The target is a DUF4224 domain-containing protein.

Target sequence: MNFTITEAEVIRLTGYSRQQLRRLRQGFAQNKGGKEYVADPVLRQGIDWQRYGRAVLYNDCVIGLLMIRKDGA

Starting antibody Fv, with heavy chain (HC) and light chain (LC) each numbered sequentially: VH: QVQLVQSGAEVKKPGSSVKVSCKASGDNFNSYFISWVRQAPGQGLEWMGGILAYRDPTNYAPKFQDTVTITADKSTNTVYMEMRSLRSEDTAVYYCASILLTATSELRLDPWGQGTLVTVSS VL: QSALTQPASVSGSPGQSITISCTGTSSDVGKLKYVSWYQQHPGKAPKLMIFDVSNRASGVSNRFSGSKSGNTASLTISGLQVEDEADYYCSSIRRRGLKIVFGGGTKLTVL

Modelled complex:
């Protein structure tokens, strides 16, 4: 349970935006053209990330996970 | 520091498959991206693909993505590369090599396994 | 086809300096990022010599140095020794996707 990596550092190392990371943590729902699009969270609270007050910290294993996923098929 | 030890040499017939293992010793298996690199006799290094043990994401070079499957077994700290539908041109030494992926890590393949010779012949 | 271009061979005499080039392409796939250099003696696994363009790996002689200008990386070996005779490969790693590309390799002959 080592949540030692700041969100700024994750953004710097992986190229994800803050909004993209929030969606990976929380999921999202969106209506477009009359159809609902829903994405479940990809990152698991208490495992991949944790909230400490106003800050979100990440497990450092998430760095590689996000690098691969950004270009994955 | 991690060490990578690979399974022994294999002799295969065309059309068969092979599964080569790469056992990682040391801590932090989840932080390693284990890549597979092949080298045909007298030829250069060719990246095939890799896997991160953390949640098992993979990426493959396009040439290999239909014939190669890379998997990880966390209980044994072992990564496997399986190549299907072998042809004689798949005769090569197959290396595993690792990248440590942390916030402070530097992107490089170090260390390398000792290599596994796979010979495909009739 | 390799996206990174290296000369097929380079030669030098003991005590001289030689340079091996590694040129990427302007395409996204061929751009040089996180450049490394590997030495390979016959029958052996590749050994990391230089990473991140210019950083020597642990235990590597300061005779080995790396640099980059534009889309060409260079490995320079000074004070050339007979044991430096080997194949040398450059690599580039695209951080996004962790995709790896090798150059075609350069045979260094020491005469």

All structures and effects on binding described here are computed estimates that have not been tested by experiment.

## Step 1: LC position 96

The swap is R to K at LC position 96, in CDR-L3. The arginine forms a salt bridge with target D71 and lies against target K70, a like charge. The predicted consequence for complex formation is essentially nil, so the starting design remains the parent sequence, the best so far.

Lysine touches D71 without the salt bridge and leaves K70. Giving up an attraction and a repulsion together may roughly cancel out.

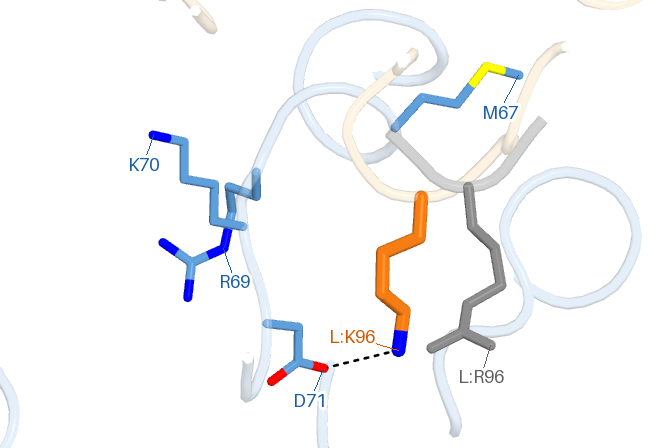
R to K at LC position 96 beside target M67, K70 and D71, with the old side chain gray, the new one orange and target residues blue. Here and below, any dashes link polar atoms that lie close in one sampled model; a bond that most other predictions lack is treated as absent in the text.

## Step 2: HC positions 30 and 54

This step combines N to D at HC position 30, in CDR-H1, with Y to T at HC position 54, in CDR-H2. N30 only grazes target C61, while Y54 hydrogen-bonds to target D48 and rests on C61 and L65. The pair is predicted to be strongly destabilizing for binding and is dropped.

Neither new residue keeps a steady contact, and HC R55 loses its hydrogen bond to the target V42 backbone. Removing the tyrosine is the likelier cause, although the swaps are not separated here.

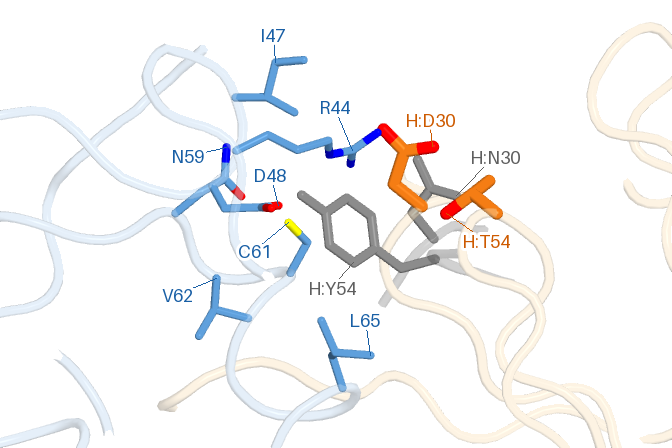
Y to T at HC position 54 and N to D at HC position 30, with target D48, C61 and L65.

## Step 3: HC positions 101 and 106

Both swaps lie in CDR-H3: L to V at HC position 101 and E to P at HC position 106. L101 sits against target G64, and E106 has no lasting contact. With these swaps, the target is expected to be held more tightly, and the variant becomes the parent sequence.

V101 still meets G64, and P106 stays off the target. Between them, HC T102 now touches target D60, while HC A103 reaches target I5 and hydrogen-bonds to D60 through its backbone. The loop may be better seated, but neither swap can be credited alone.

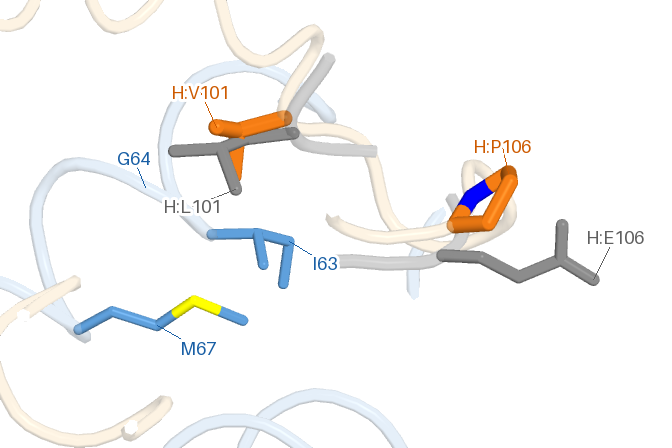
L to V at HC position 101 and E to P at HC position 106, with target I63, G64 and M67.

## Step 4: HC position 57 and LC position 98

The swaps are P to L at HC position 57 and L to V at LC position 98. The proline, in CDR-H2, lies on target L65 and I68, and the leucine, in CDR-L3, on target M67 and I68. The modeled interface is much less stable afterward, so the parent sequence stays.

Both replacements keep those partners, and L57 adds target R69, so the contacts do not explain the loss. Proline may help hold CDR-H2 in shape, or valine may fill its space less well.

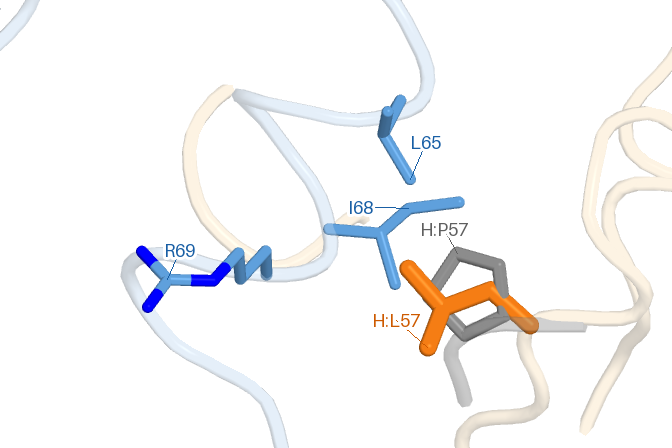
P to L at HC position 57, with target L65, I68 and R69.

## Step 5: LC position 99

Next is K to Y at LC position 99, where the lysine forms a salt bridge with target D71. The model expects binding to hold about level, and the swap is not kept.

Tyrosine leans on target K70 and hydrogen-bonds to it, while LC R95 gains a hydrogen bond to the target R12 backbone. These contacts appear to compensate for the lost salt bridge.

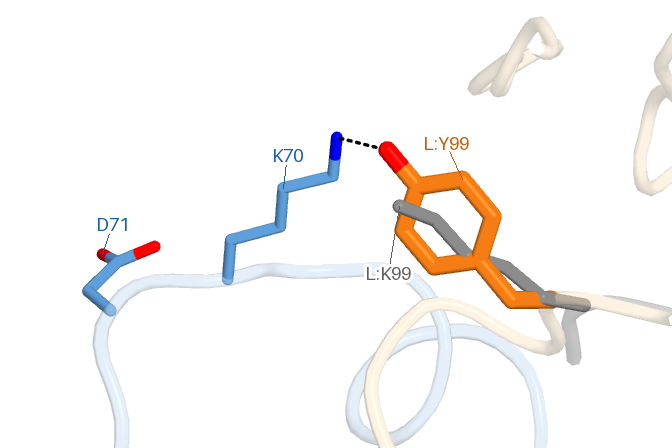
K to Y at LC position 99, with target K70 and D71.

## Step 6: LC position 97

The swap is G to I at LC position 97, whose glycine makes a backbone-to-backbone hydrogen bond with target M67. The computed consequence for complex formation is a loss, and glycine stays.

Isoleucine touches target D71, but the backbone bond is gone. A branched side chain probably keeps the loop from approaching the target helix as closely.

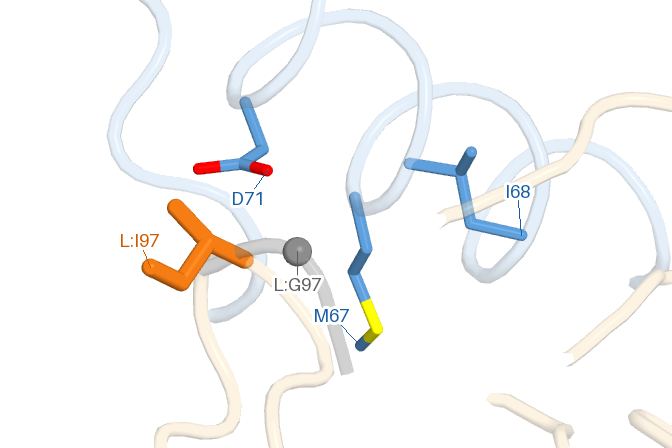
G to I at LC position 97, with target M67, I68 and D71.

## Step 7: LC position 98

Here L to V at LC position 98 is made alone, again replacing the leucine that covers target M67 and I68. The predicted verdict is destabilizing, and the parent sequence is unchanged.

Valine touches the same residues, though its shorter side chain probably covers them less fully, and HC A103 loses target I5. The decline is smaller than in step 4, suggesting that replacing HC P57 adds a cost of its own there.

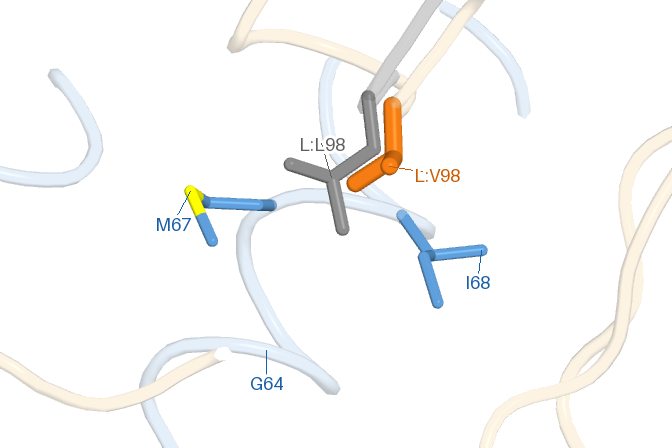
L to V at LC position 98, with target G64, M67 and I68.

## Step 8: LC position 97

This step makes G to N at LC position 97, the glycine bonded to the target M67 backbone. Should it be adopted, the target is predicted to be held more weakly, so it is set aside.

Like isoleucine, asparagine touches target D71 and forfeits the backbone bond. LC R95 also loses its packing on target L13. Since polar and nonpolar replacements behave alike, the position probably depends on glycine's small size or backbone freedom.

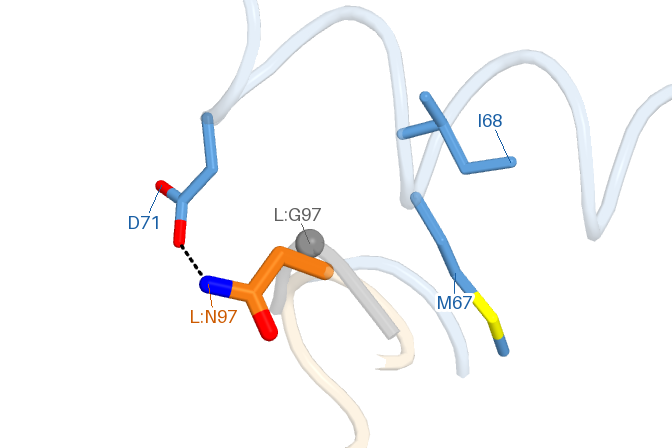
G to N at LC position 97, with target M67, I68 and D71.

## Step 9: HC position 55

The swap is R to F at HC position 55, in CDR-H2. The arginine forms a salt bridge with target D48, hydrogen-bonds to the V42 backbone, and lies against L65 and the like-charged R44. The resulting interface is predicted to be far less stable, and arginine is retained.

Phenylalanine rests on target D48, C61 and L65, while HC Y54 leaves L65 and bonds to R44. A nonpolar ring can replace neither the salt bridge nor the bond to V42, which likely outweighs relief from charge repulsion.

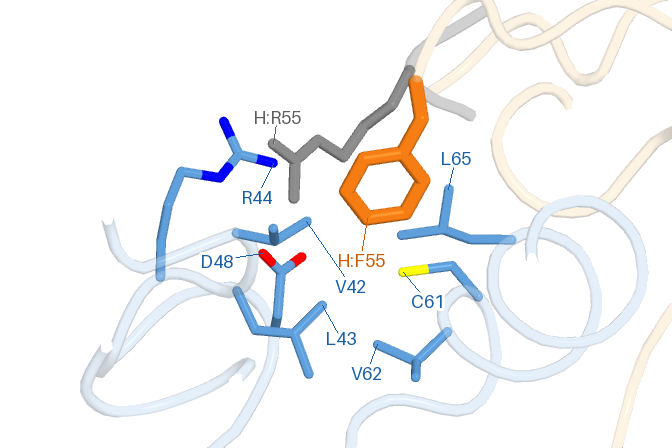
R to F at HC position 55, with target V42, R44, D48, C61 and L65.

## Step 10: LC position 96

Now comes R to I at LC position 96. In the current parent sequence, this arginine only packs against target K70. The model expects binding to rise, and the swap is carried forward.

Isoleucine fits against target T14, K70 and D71, and HC Y54 gains a hydrogen bond to target R44, although HC L52 loses I68 and LC L98 loses M67. Given that lysine makes no difference here, compact, uncharged bulk seems to suit the neighborhood of K70 better than a long cation.

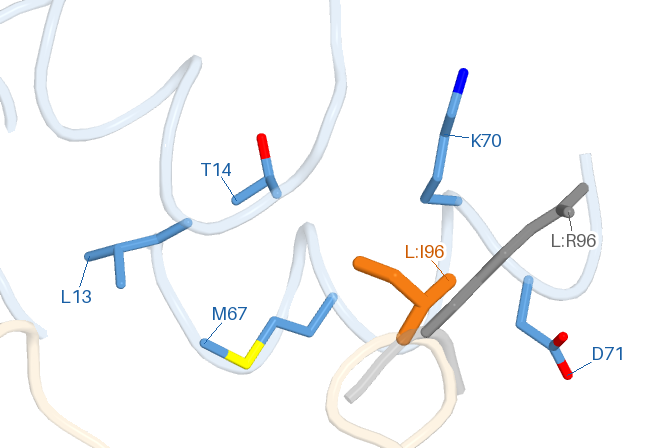
R to I at LC position 96, with target T14, K70 and D71.

## Step 11: HC position 55 and LC position 96

This step pairs R to N at HC position 55 with I to G at LC position 96. The arginine engages target V42, R44, D48 and L65, and the isoleucine covers T14, K70 and D71. For complex formation, the prediction is a loss, and neither swap is kept.

Both smaller residues merely brush the target, and HC N59 loses a hydrogen bond to target D71. The missing D48 salt bridge and the reduced packing could each contribute.

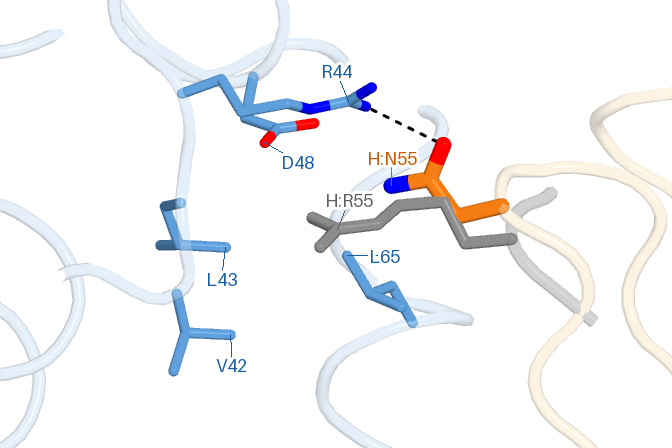
R to N at HC position 55, with target V42, R44, D48 and L65.

## Step 12: HC position 31

The swap is S to L at HC position 31, in CDR-H1, where serine scarcely reaches target C61. It is computed to be stabilizing for binding and joins the parent sequence.

Leucine lies against target D60 and C61, and HC V101 gains contact with target I63. The larger nonpolar side chain probably buries helix surface that serine leaves open.

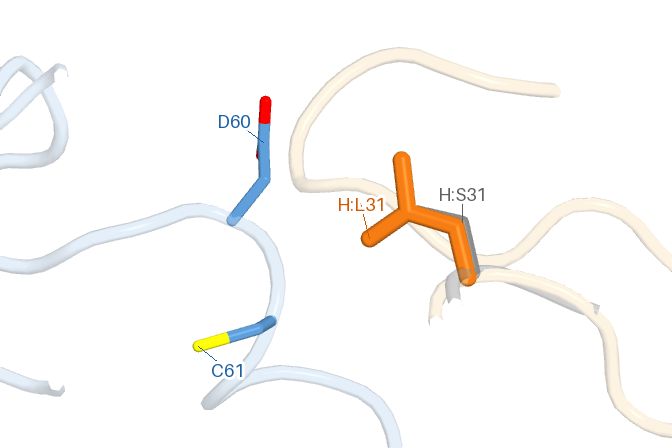
S to L at HC position 31, with target D60 and C61.

## Step 13: HC position 54

The swap is Y to M at HC position 54, removing the ring that bonds to target D48 and rests on C61 and L65. With methionine, the target is expected to be held more weakly, so tyrosine stays.

Methionine finds no steady contact, just like threonine in step 2. The site appears to need tyrosine's combination of a broad ring and a hydroxyl that reaches D48.

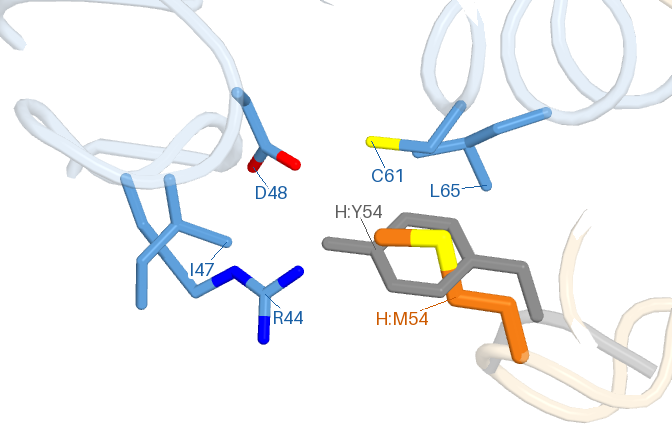
Y to M at HC position 54, with target D48, C61 and L65.

## Step 14: HC position 55

Here R to Y at HC position 55 replaces the arginine that pairs with target D48, bonds to the V42 backbone and touches L65. The modeled interface is less stable, and the swap is dropped.

Tyrosine hydrogen-bonds to target R44 and D48 and packs against R44 and L65. Its hydroxyl may explain why it costs less than phenylalanine, though the parent sequences differ. Every replacement tried here lacks the salt bridge and the bond to V42, suggesting that these are what matter.

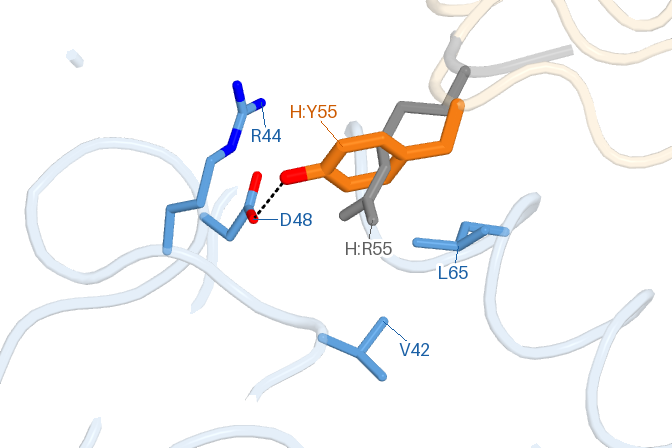
R to Y at HC position 55, with target V42, R44, D48 and L65.

## Step 15: HC position 103

The swap is A to H at HC position 103, in CDR-H3. Alanine touches target I5 and I63, and its backbone bonds to target D60. The model expects little change in binding, so the parent sequence stands.

Histidine preserves these contacts and adds packing and a hydrogen bond with D60. The cost of shedding water from these polar groups may offset the gain.

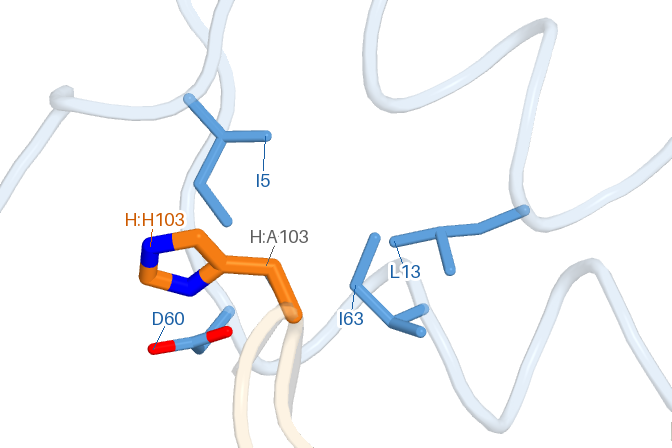
A to H at HC position 103, with target I5, D60 and I63.

## Step 16: HC position 52

This step makes L to Y at HC position 52, a CDR-H2 leucine lying on target G64 and L65. No real difference in complex formation is predicted, and leucine stays.

Tyrosine keeps both partners, adds target C61 and I68, and bonds to the C61 backbone. There is apparently room for a ring, but the contacts do not explain why it brings no benefit.

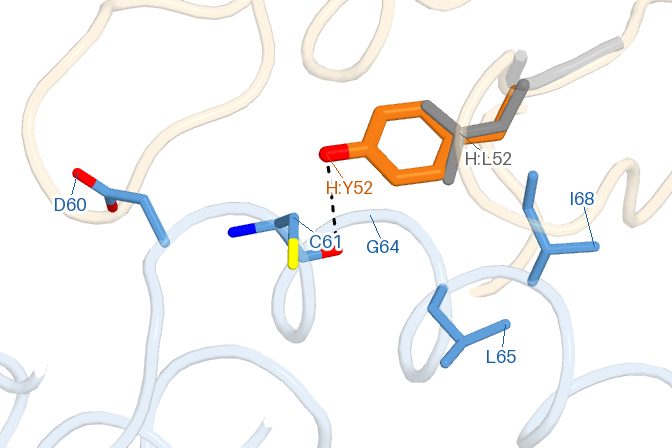
L to Y at HC position 52, with target C61, G64, L65 and I68.

## Step 17: HC position 101 and LC position 94

The swaps are V to P at HC position 101 and R to S at LC position 94. The valine sits on target I63, G64 and M67, and the arginine forms a salt bridge with target D71. Together they are predicted to be severely destabilizing for binding, and both are dropped.

The variant cannot be placed on the target reliably, so its contacts are unknown. Proline may distort CDR-H3, and serine cannot form the salt bridge, but their effects cannot be told apart.

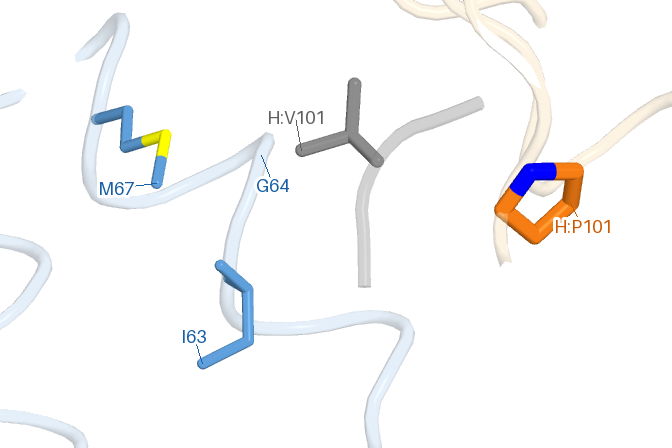
V to P at HC position 101, with the variant laid onto the parent's pose beside target I63, G64 and M67.

## The resulting design

The best design comes from step 12. It carries S to L at HC position 31, L to V at HC position 101, E to P at HC position 106 and R to I at LC position 96. Its interface is modeled with confidence, and it is predicted to bind far better than the starting design.

Final sequence: VH: QVQLVQSGAEVKKPGSSVKVSCKASGDNFNLYFISWVRQAPGQGLEWMGGILAYRDPTNYAPKFQDTVTITADKSTNTVYMEMRSLRSEDTAVYYCASILVTATSPLRLDPWGQGTLVTVSS VL: QSALTQPASVSGSPGQSITISCTGTSSDVGKLKYVSWYQQHPGKAPKLMIFDVSNRASGVSNRFSGSKSGNTASLTISGLQVEDEADYYCSSIRRIGLKIVFGGGTKLTVL

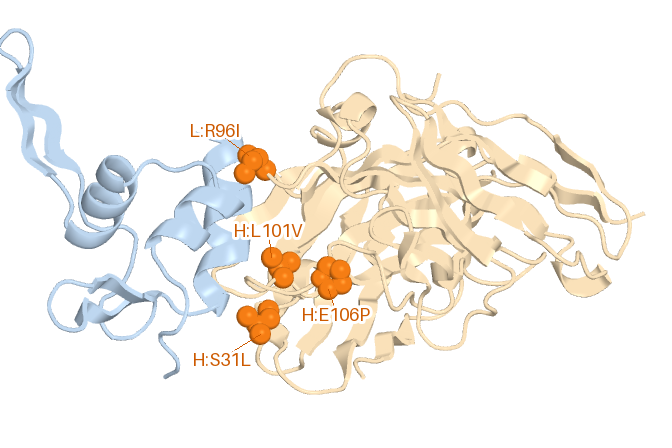
The whole final complex, with the target pale blue, the binder pale orange and side chains that differ from the start as orange spheres.

## What this target wants

The predictions favor nonpolar coverage of the target's helical surface from D60 to I68, supplied by HC L31, F33, L52, P57 and V101 and by LC L98. They also favor leucine over serine at HC position 31, isoleucine over a cation at LC position 96, and HC V101 and P106 as a pair.

Around this surface, they favor specific polar partners: HC Y54 and R55 for target D48, and glycine at LC position 97 for the backbone bond to target M67. LC R94 and K99 and HC N59 engage target D71, although K99 can give way to tyrosine. HC positions 52 and 103 accept the larger residues tried without a predicted gain.

The changes to avoid, on these predictions, are replacing HC Y54 or R55, adding a side chain at LC position 97 and shortening LC L98. Replacing HC P57, or combining proline at HC position 101 with serine at LC position 94, also looks risky.